A lysine beside a greasy patch offers a binder two handles at once: a positive charge, and a long carbon chain that an aromatic ring can lie against. How should a binder use it, and what do its neighbours ask for? The target here is a response regulator from Oxalobacteraceae, possibly one domain of it; such proteins typically relay signals in bacteria.

Target sequence: MTKTSFQVLVVEDNSDFLQILCEMLETLGHRPHGVSNAEDAVALLGTQPFDVLIADVQLPGMSGIDLAKIVARKAPEVRIVFSSGFGYLLTDKLDFDFVVLHKPYFLNQLKHAVEHYDSERRIVRQQ

The binder is a nanobody, a single antibody domain that reaches its target mostly through three loops, CDR1 to CDR3.

Starting binder: QVQLQESGGGLVQAGGSLRLSCAASGNISSINGMGWYRQAPGKEREFVAAITRSGVTAYADSVKGRFTISRDNAKNTVYLQMNSLKPEDTAVYYCASGFREYWGQGTQVTVSS

Co-folded model of the target and the binder:
């Protein structure tokens, strides 16, 4: 059963875009929490439950990919959405589900990524 | 290995205030976020508030505007200022950190009507 209102952690170092993204999520009926770096994101994820992570891939310090690896390991129920700048390529060696939103994106693309979570890459390996 | 120790709980009349403290010790470099949960009798433990090392905060809707979380990084101590307390706030309050891997023993807060 799909929730109608998600707790969404948004990680974006550009403050104007962070505000816009949070406003878009509120318009969709979700509850955004915005932070400007991955270190604060890890801290909040460790103390408050979230349904969705939207992480800019290119962050100062810890990258959005490094953040997602921590989340996939520590809170595998969290949906992972990468917010990727123009020209950035994700490796196909990630072993967890994720969706990629390529900037620029609009409300309907954000809605689909968060609510449908049509993950593009899934590698299930038996250890 | 992180140890968390709460203090400051007690009995207070409705409308009153309390300030809880949580001191962290041990391998504190391995943790960033610290926060508070509470558990009322017969209920599941619920999130109350969290704060990061840089001072970013988050609150449960039920406590917004009444509770304030703060942090003294030099003392590795987190505080929860609880104002306008209601009988519904009666619970054992727990400090937590490290993706909820580390928990204190809890401190009782009782709000009388």
């Amino acid at each position: 059963m799909t929730k109608t209102s998600f707790q969404v952690l948004v990680v974006e170092d550009n403050s104007d875009f962070l505000q816009i993204l949070c406003e878009m999520l509120e318009t969709l009926g979700h509850r955004p929490h915005g932070v400007s770096n991955a270190e604060d994101a890890v801290a909040l994820l460790g103390t408050q439950p979230f349904d969705v992570l939207i992480a800019d891939v290119q962050l100062p310090g810890m990258s959005g990919i490094d953040l997602a690896k921590i989340v996939a390991r520590k809170a595998p129920e969290v949906r992972i959405v990468f917010s990727s700048g123009f020209g950035y390529l994700l490796t196909d060696k990630l072993d967890f589900d994720f969706v990629v939103l390529h900037k620029p994106y609009f409300l309907n693309q954000l809605k689909h990524a968060v609510e449908h979570y049509d993950s593009e890459r899934r590698i299930v390996r038996q250890q | 290995q992180v140890q968390l120790q709460e203090s400051g709980g007690g009995l207070v009349q409705a409308g009153g205030s309390l300030r809880l403290s949580c001191a962290a010790s041990g391998n504190i470099s391995s943790i960033n976020g610290m926060g508070w949960y509470r558990q009322a009798p017969g209920k599941e433990r619920e999130f109350v508030a969290a704060i990061t090392r840089s001072g970013v905060t988050a609150y449960a809707d039920s406590v917004k505007g009444r509770f304030t979380i703060s942090r003294d990084n030099a003392k590795n101590t987190v505080y929860l200022q609880m104002n306008s307390l209601k009988p519904e706030d009666t619970a054992v309050y727990y400090c937590a950190s490290g993706f909820r891997e580390y928990w204190g023993q809890g401190t009782q807060v009782t709000v009388s009507s």

Residue numbers simply count along each chain. The lysine is the target's K74. Close by runs a helical stretch from E39 to T47, followed by the loop residues Q48 and P49. In the starting model, binder F99 lies against V42, L45, G46, I70 and K74, while binder E101 forms a salt bridge with K74. At another edge, binder D61 pairs with target R31. All of this is computed, not measured: the structures are predictions, and each verdict on binding rests on how the modelled interface scores.

Problem: Take the variant A58->S/R100->W. In CDR2, A58 only grazes target H33, L44 and Q48. In CDR3, the side chain of R100 hydrogen-bonds to the backbone of L45, and its own backbone pairs with that of G46. What happens when a small polar group and a broad aromatic replace them?

Solution: The variant is predicted to bind much more tightly, and both mutations carry forward in the current lead. S58 now hydrogen-bonds to Q48, and W100 covers G46, T47, Q48 and P49. E101 loses its salt bridge with K74. The likely gain is wider surface contact from the large ring, though the pair alone cannot divide the credit.

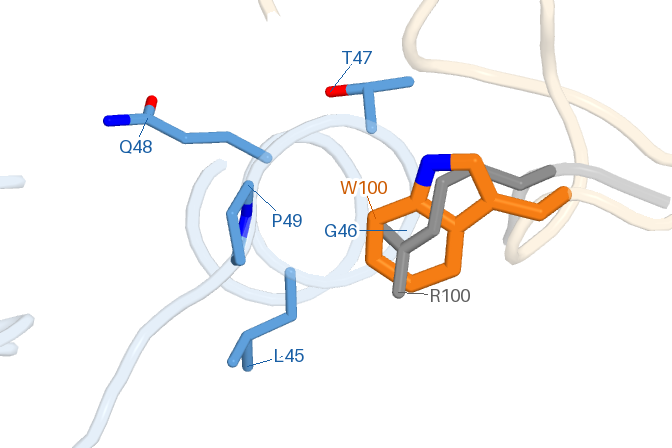
R100->W beside target L45, G46, T47, Q48 and P49, with the old side chain gray, the new one orange and the target's residues blue. Dashes in these pictures mark polar contacts in a single prediction; some don't hold up in repeat predictions, and the text doesn't count them.

Problem: Now S54->T/S58->K, both in CDR2. S54 hydrogen-bonds to target D40, and S58 to Q48. Can larger side chains do the same jobs?

Solution: Predicted binding is greatly reduced, so the current lead stands. The model finds no placement it can trust, leaving no new contacts to read. K58 is much longer than serine and charged, which may crowd this spot, but the two mutations are not separated.

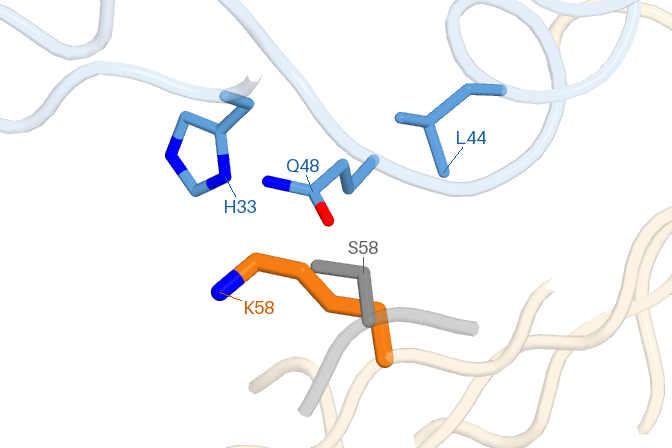
S58->K near target H33, L44 and Q48.

Problem: In CDR1, N32 rests on target A43, and its side chain hydrogen-bonds to the backbone of E39. What does N32->T cost?

Solution: Almost nothing: predicted binding is essentially unchanged, and the current lead is kept. T32 still rests on A43 but gives up the bond to E39. That bond therefore seems to contribute little.

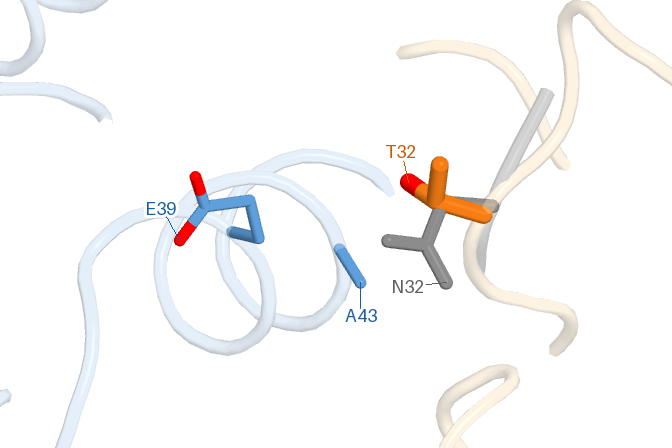
N32->T near target E39 and A43.

Problem: Consider V56->R/A96->H. V56, in CDR2, makes slight contact with target V35, D40 and L44; A96, in CDR3, just reaches T47. Do longer, polar side chains find more to hold?

Solution: They do find more, yet the variant is predicted to bind more weakly and is set aside. R56 hydrogen-bonds to the backbone of G34, and H96 to the backbone of T47, which it also touches. Meanwhile the framework residue Y37 loses its bond to the backbone of T47, and W100 loses G46. Perhaps the new polar contacts do not repay the lost ones.

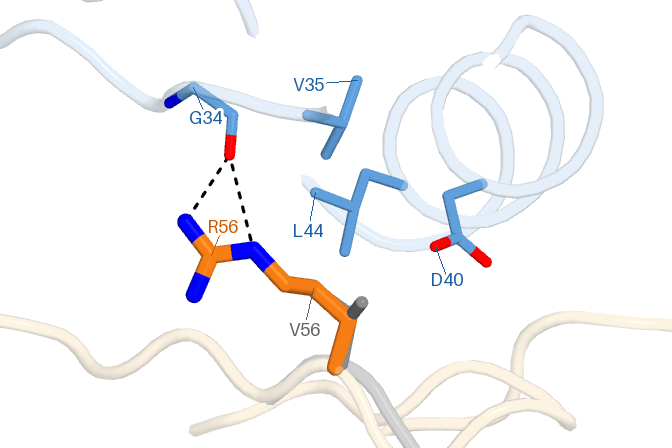
V56->R near target G34, V35, D40 and L44.

Problem: Two CDR1 glycines change in G33->A/G35->D. G33 lightly touches target A43 and T47, and G35 lightly touches T47. Is there room for side chains here?

Solution: Not for this pair, by the model's account: predicted binding is greatly reduced and no reliable placement emerges. The current lead keeps both glycines. D35 brings a charge as well as bulk, so a poor fit against T47 is plausible, but A33 could share the blame.

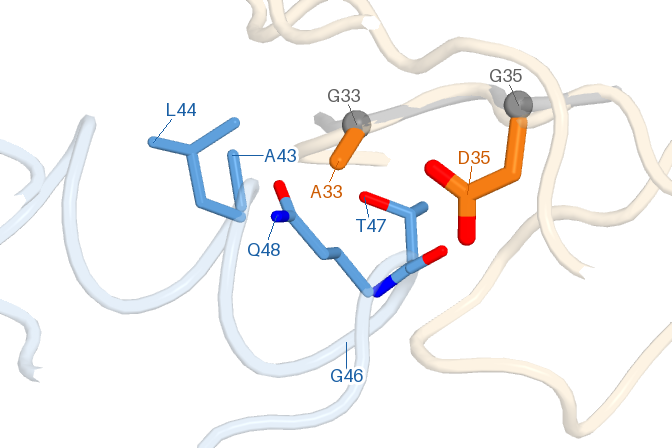
G33->A/G35->D laid onto the earlier design's pose, near target A43, L44, G46, T47 and Q48.

Problem: T52->S/S58->N makes two modest swaps in CDR2. T52 hydrogen-bonds to target D40 and rests on D40, A43 and L44; S58 hydrogen-bonds to Q48. Does keeping both positions polar keep the binding?

Solution: No; the variant is predicted to bind much more weakly, and the lead does not change. The modelled pose is too uncertain to interpret. S52 lacks threonine's methyl group and N58 is larger than serine, but nothing in the contacts shows which matters.

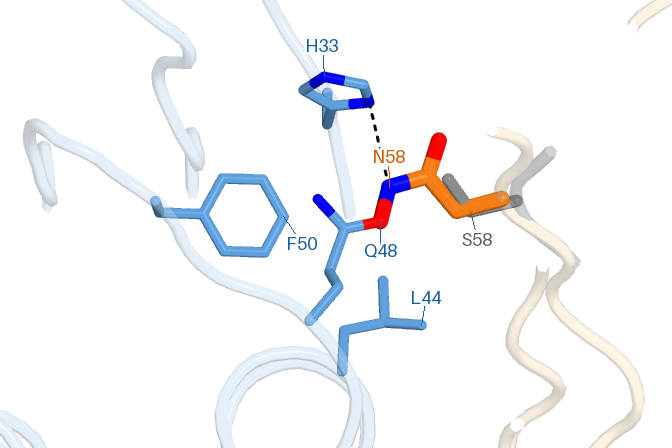
S58->N near target H33, L44, Q48 and F50.

Problem: What of S54->D/F99->W? S54 hydrogen-bonds to target D40. F99, in CDR3, covers V42, L45, G46 and K74, and its backbone pairs with that of G46.

Solution: Predicted binding is about the same, so the current lead remains in place. W99 keeps every contact of F99 and adds I70. D54 sits against D40, acid beside acid, which would normally be unfavourable. A gain at one position may be hiding a cost at the other; the pair cannot tell us.

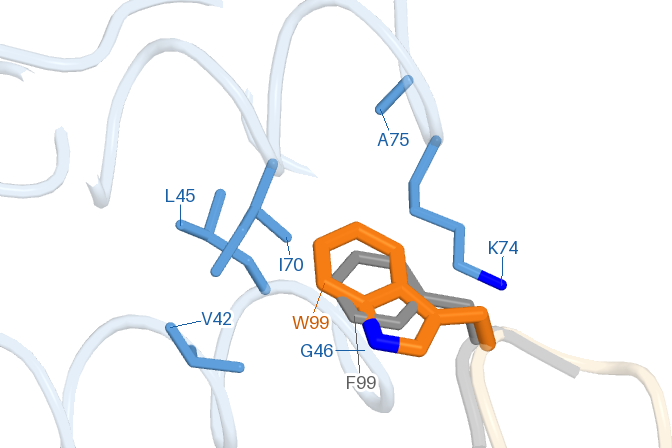
F99->W near target V42, L45, G46, I70, K74 and A75.

Problem: F99->Y adds just one hydroxyl group to the ring that covers V42, L45, G46 and K74. Can so small a change matter?

Solution: Here it is predicted to matter a great deal: the variant binds much more weakly in the model, and F99 stays in the lead. Y99 hydrogen-bonds to the backbone of V42 but no longer rests on that residue's side, and W100 loses G46. The added polar group probably suits this greasy patch poorly.

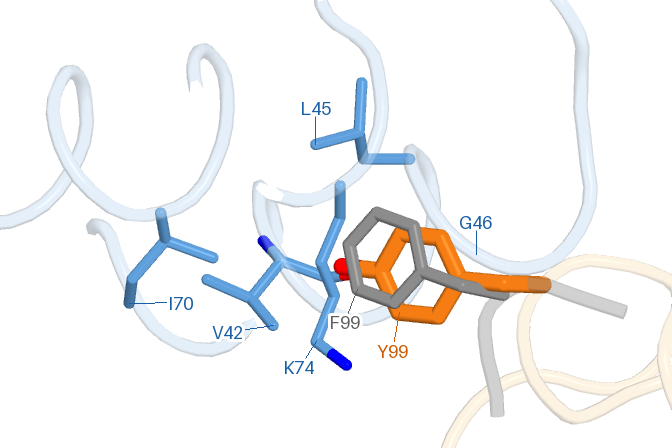
F99->Y near target V42, L45, G46, I70 and K74.

Problem: S58->R tests CDR2 position 58 by itself. The serine hydrogen-bonds to target Q48. Would a long, positive side chain hold on better?

Solution: The prediction says otherwise, with binding greatly reduced and S58 retained. No dependable pose is found, so the contacts cannot explain the loss. Size and charge are the obvious suspects, and this time no second mutation clouds the verdict.

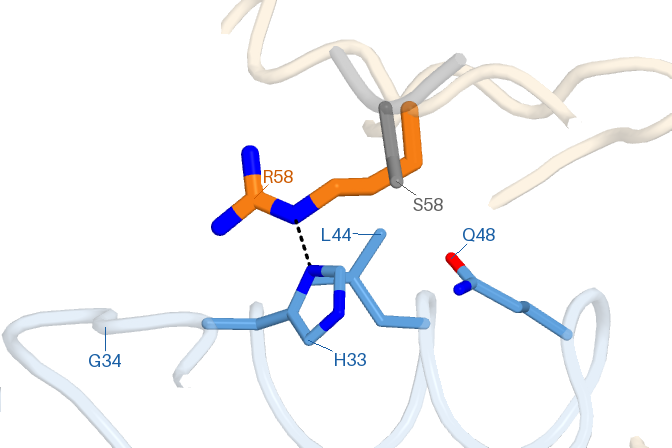
S58->R near target H33, G34, L44 and Q48.

Problem: G35->S returns to CDR1, where the glycine lightly touches target T47. What does a very small polar side chain do there?

Solution: The variant is predicted to bind more tightly, and S35 joins S58 and W100 in the current lead. S35 now rests on T47, as does A50 from CDR2, while T52 gives up its packing against D40. A small side chain probably fills space beside T47 without crowding it, and as the only mutation it earns the credit.

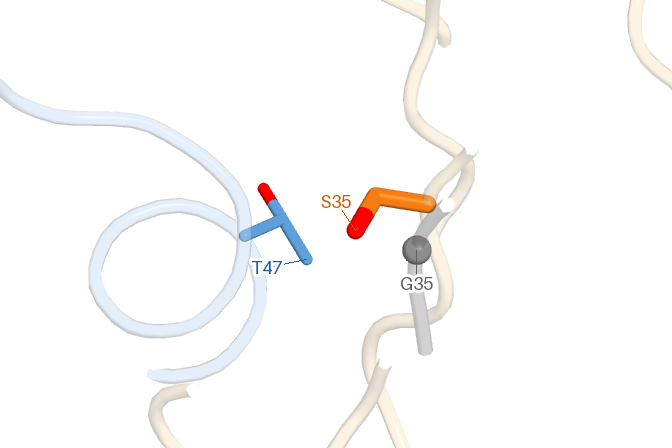
G35->S beside target T47.

Problem: Still in CDR1, N32->R/G33->I brings in two much larger residues. In the current lead N32 rests on target A43, and G33 lightly touches A43 and T47. Is there space for them?

Solution: Predicted binding is greatly reduced and the lead holds. The model offers no convincing placement. Crowding against the helix is a fair guess, without a way to say which residue causes it.

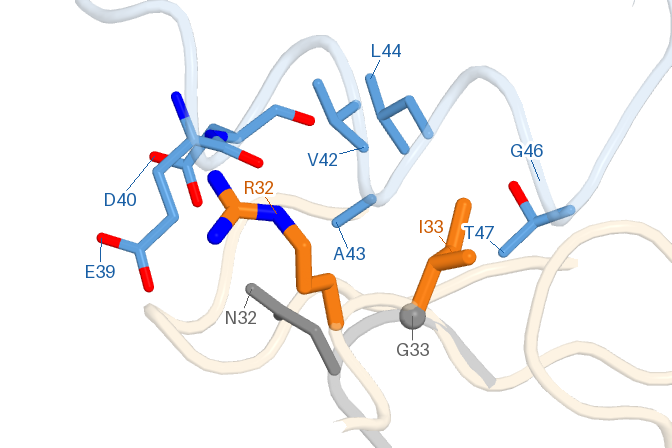
N32->R/G33->I laid onto the earlier design's pose, near target E39, D40, V42, A43, L44, G46 and T47.

Problem: S54->K/S58->T puts a positive charge near the target's acidic E39 and D40. S54 hydrogen-bonds to D40, and S58 to both H33 and Q48. Does charge pairing pay?

Solution: It forms, but the variant is predicted to bind more weakly, and both serines stay. K54 makes a salt bridge with E39 and rests on D40. T58 keeps its bond to Q48, loses the one to H33, and packs against H33 and L44. These contacts look respectable and do not explain the drop.

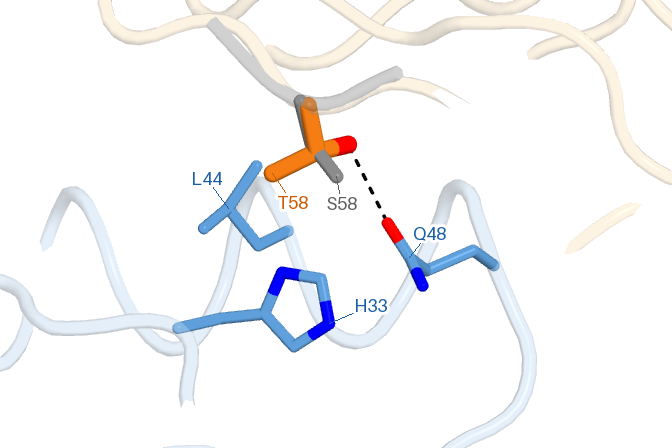
S58->T near target H33, L44 and Q48.

Problem: W100->R restores the starting residue at this CDR3 position, within the current lead. W100 covers target G46, T47, Q48 and P49. How much depends on that ring?

Solution: A great deal, it seems: predicted binding is greatly reduced, and W100 is kept. R100 is not idle. Its side chain hydrogen-bonds to the backbones of G46 and Q48, its backbone pairs with G46, and it packs on Q48. Even so, contact with T47 and P49 is gone, and polar bonds probably do not replace the aromatic cover.

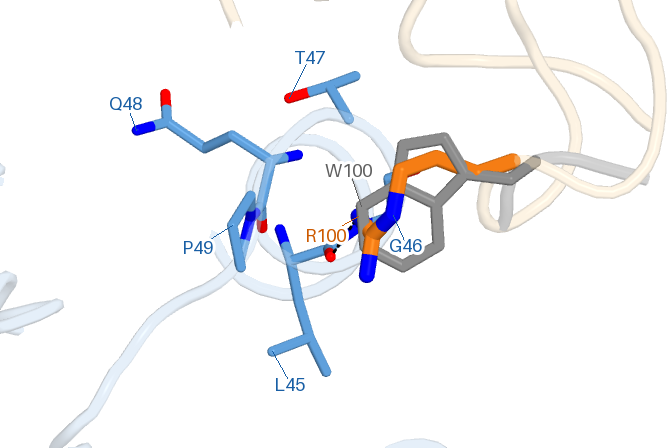
W100->R near target L45, G46, T47, Q48 and P49.

Problem: S58->T/F99->N alters both edges of the site. S58 hydrogen-bonds to target H33 and Q48; F99 covers V42, L45, G46 and K74. Can a small polar residue stand in for the ring?

Solution: The variant is predicted to bind much more weakly, so the lead is unaltered. Its pose is not reliable enough to yield contacts. N99 offers neither greasy surface nor a ring, a likely handicap, though T58 may also contribute.

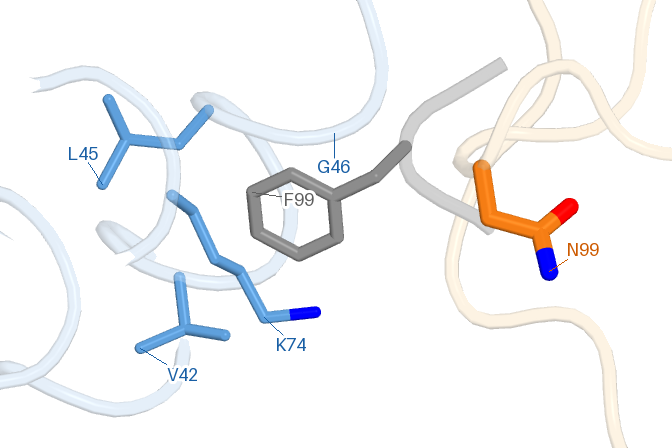
F99->N near target V42, L45, G46 and K74.

Problem: Is greasiness alone enough at position 99? F99->I keeps it but removes the aromatic ring that covers V42, L45, G46 and K74.

Solution: Apparently not. Predicted binding is greatly reduced, and F99 remains. There is no trustworthy pose to inspect, but isoleucine lacks the broad, flat face of a ring, which may be what this patch needs.

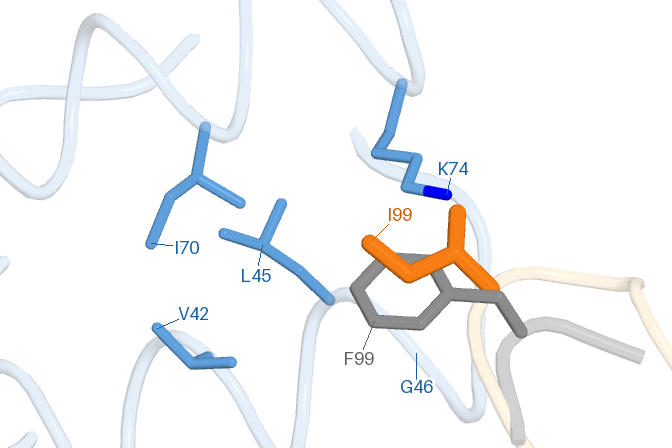
F99->I near target V42, L45, G46, I70 and K74.

Problem: N32->F/A50->I enlarges two greasy contacts. N32, in CDR1, rests on target A43; A50, in CDR2, rests on T47. Does more bulk mean more grip?

Solution: Not in this prediction: the variant binds much more weakly, and the current lead survives. The model cannot place it with confidence. Both newcomers are far larger than the residues they replace, so crowding is the natural suspicion, with neither singled out.

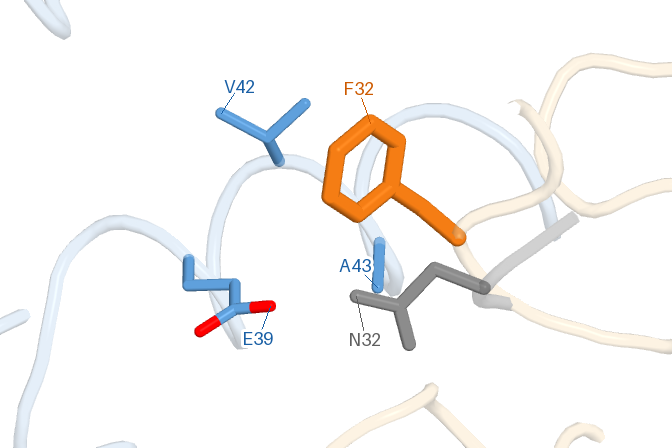
N32->F laid onto the earlier design's pose, near target E39, V42 and A43.

Problem: S35->N/S54->F changes a small CDR1 residue that rests on target T47 and a CDR2 serine that hydrogen-bonds to D40. Will the larger pair serve?

Solution: Predicted binding is greatly reduced, and the lead keeps both serines. Again, no pose is firm enough to supply contacts. F54 cannot make a side-chain hydrogen bond to D40, and N35 is bulkier than serine; either could hurt.

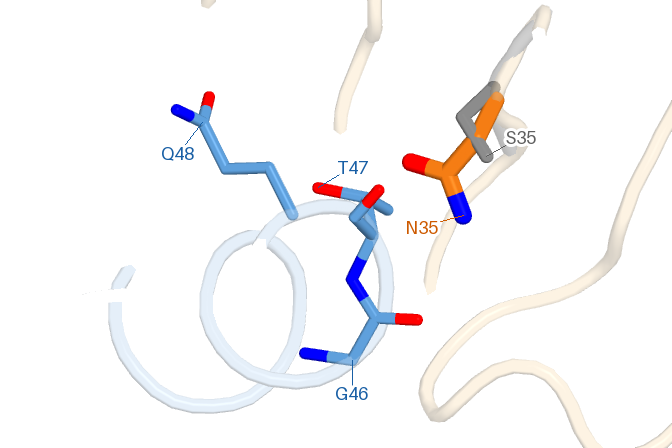
S35->N laid onto the earlier design's pose, near target G46, T47 and Q48.

The best design overall is therefore the start with G35->S, A58->S and R100->W. It is predicted to bind much more tightly than the start, with only moderate confidence in its modelled interface.

Final binder: QVQLQESGGGLVQAGGSLRLSCAASGNISSINGMSWYRQAPGKEREFVAAITRSGVTSYADSVKGRFTISRDNAKNTVYLQMNSLKPEDTAVYYCASGFWEYWGQGTQVTVSS

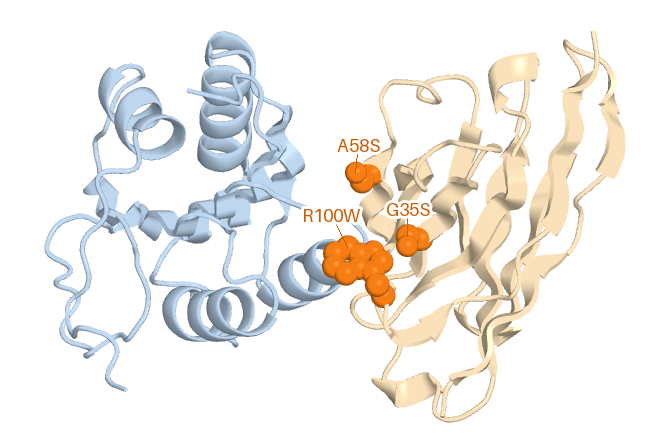
The whole final complex, with the target pale blue, the binder pale orange and the side chains that differ from the start shown as orange spheres.

What does this target want from a binder? The predictions favor two aromatics in CDR3. Position 99 wants a greasy ring over V42, L45, G46 and K74: phenylalanine serves, tryptophan is tolerated alongside S54->D, and tyrosine and isoleucine each fail alone. Position 100 wants tryptophan across G46 to P49, since returning to arginine undoes much of the predicted gain.

Around T47 the predictions favor small residues. Serine at 35 helps by itself, while aspartate and asparagine appear only in losing pairs. A50 and G33 are also best left small, though their larger replacements were never tested alone. Position 32 is more forgiving: threonine is as good as asparagine, but arginine and phenylalanine fall in losing pairs.

In CDR2, serine at 58 suits H33 and Q48. Arginine there is clearly unfavourable; lysine, asparagine and threonine lose too, but always with a partner. T52 and S54 both bond to D40 and are safest kept, with the evidence again coming from pairs. The broad warning is to avoid bulk or charge in these tight spots, and not to assume that an extra hydrogen bond or salt bridge will make up for lost aromatic cover.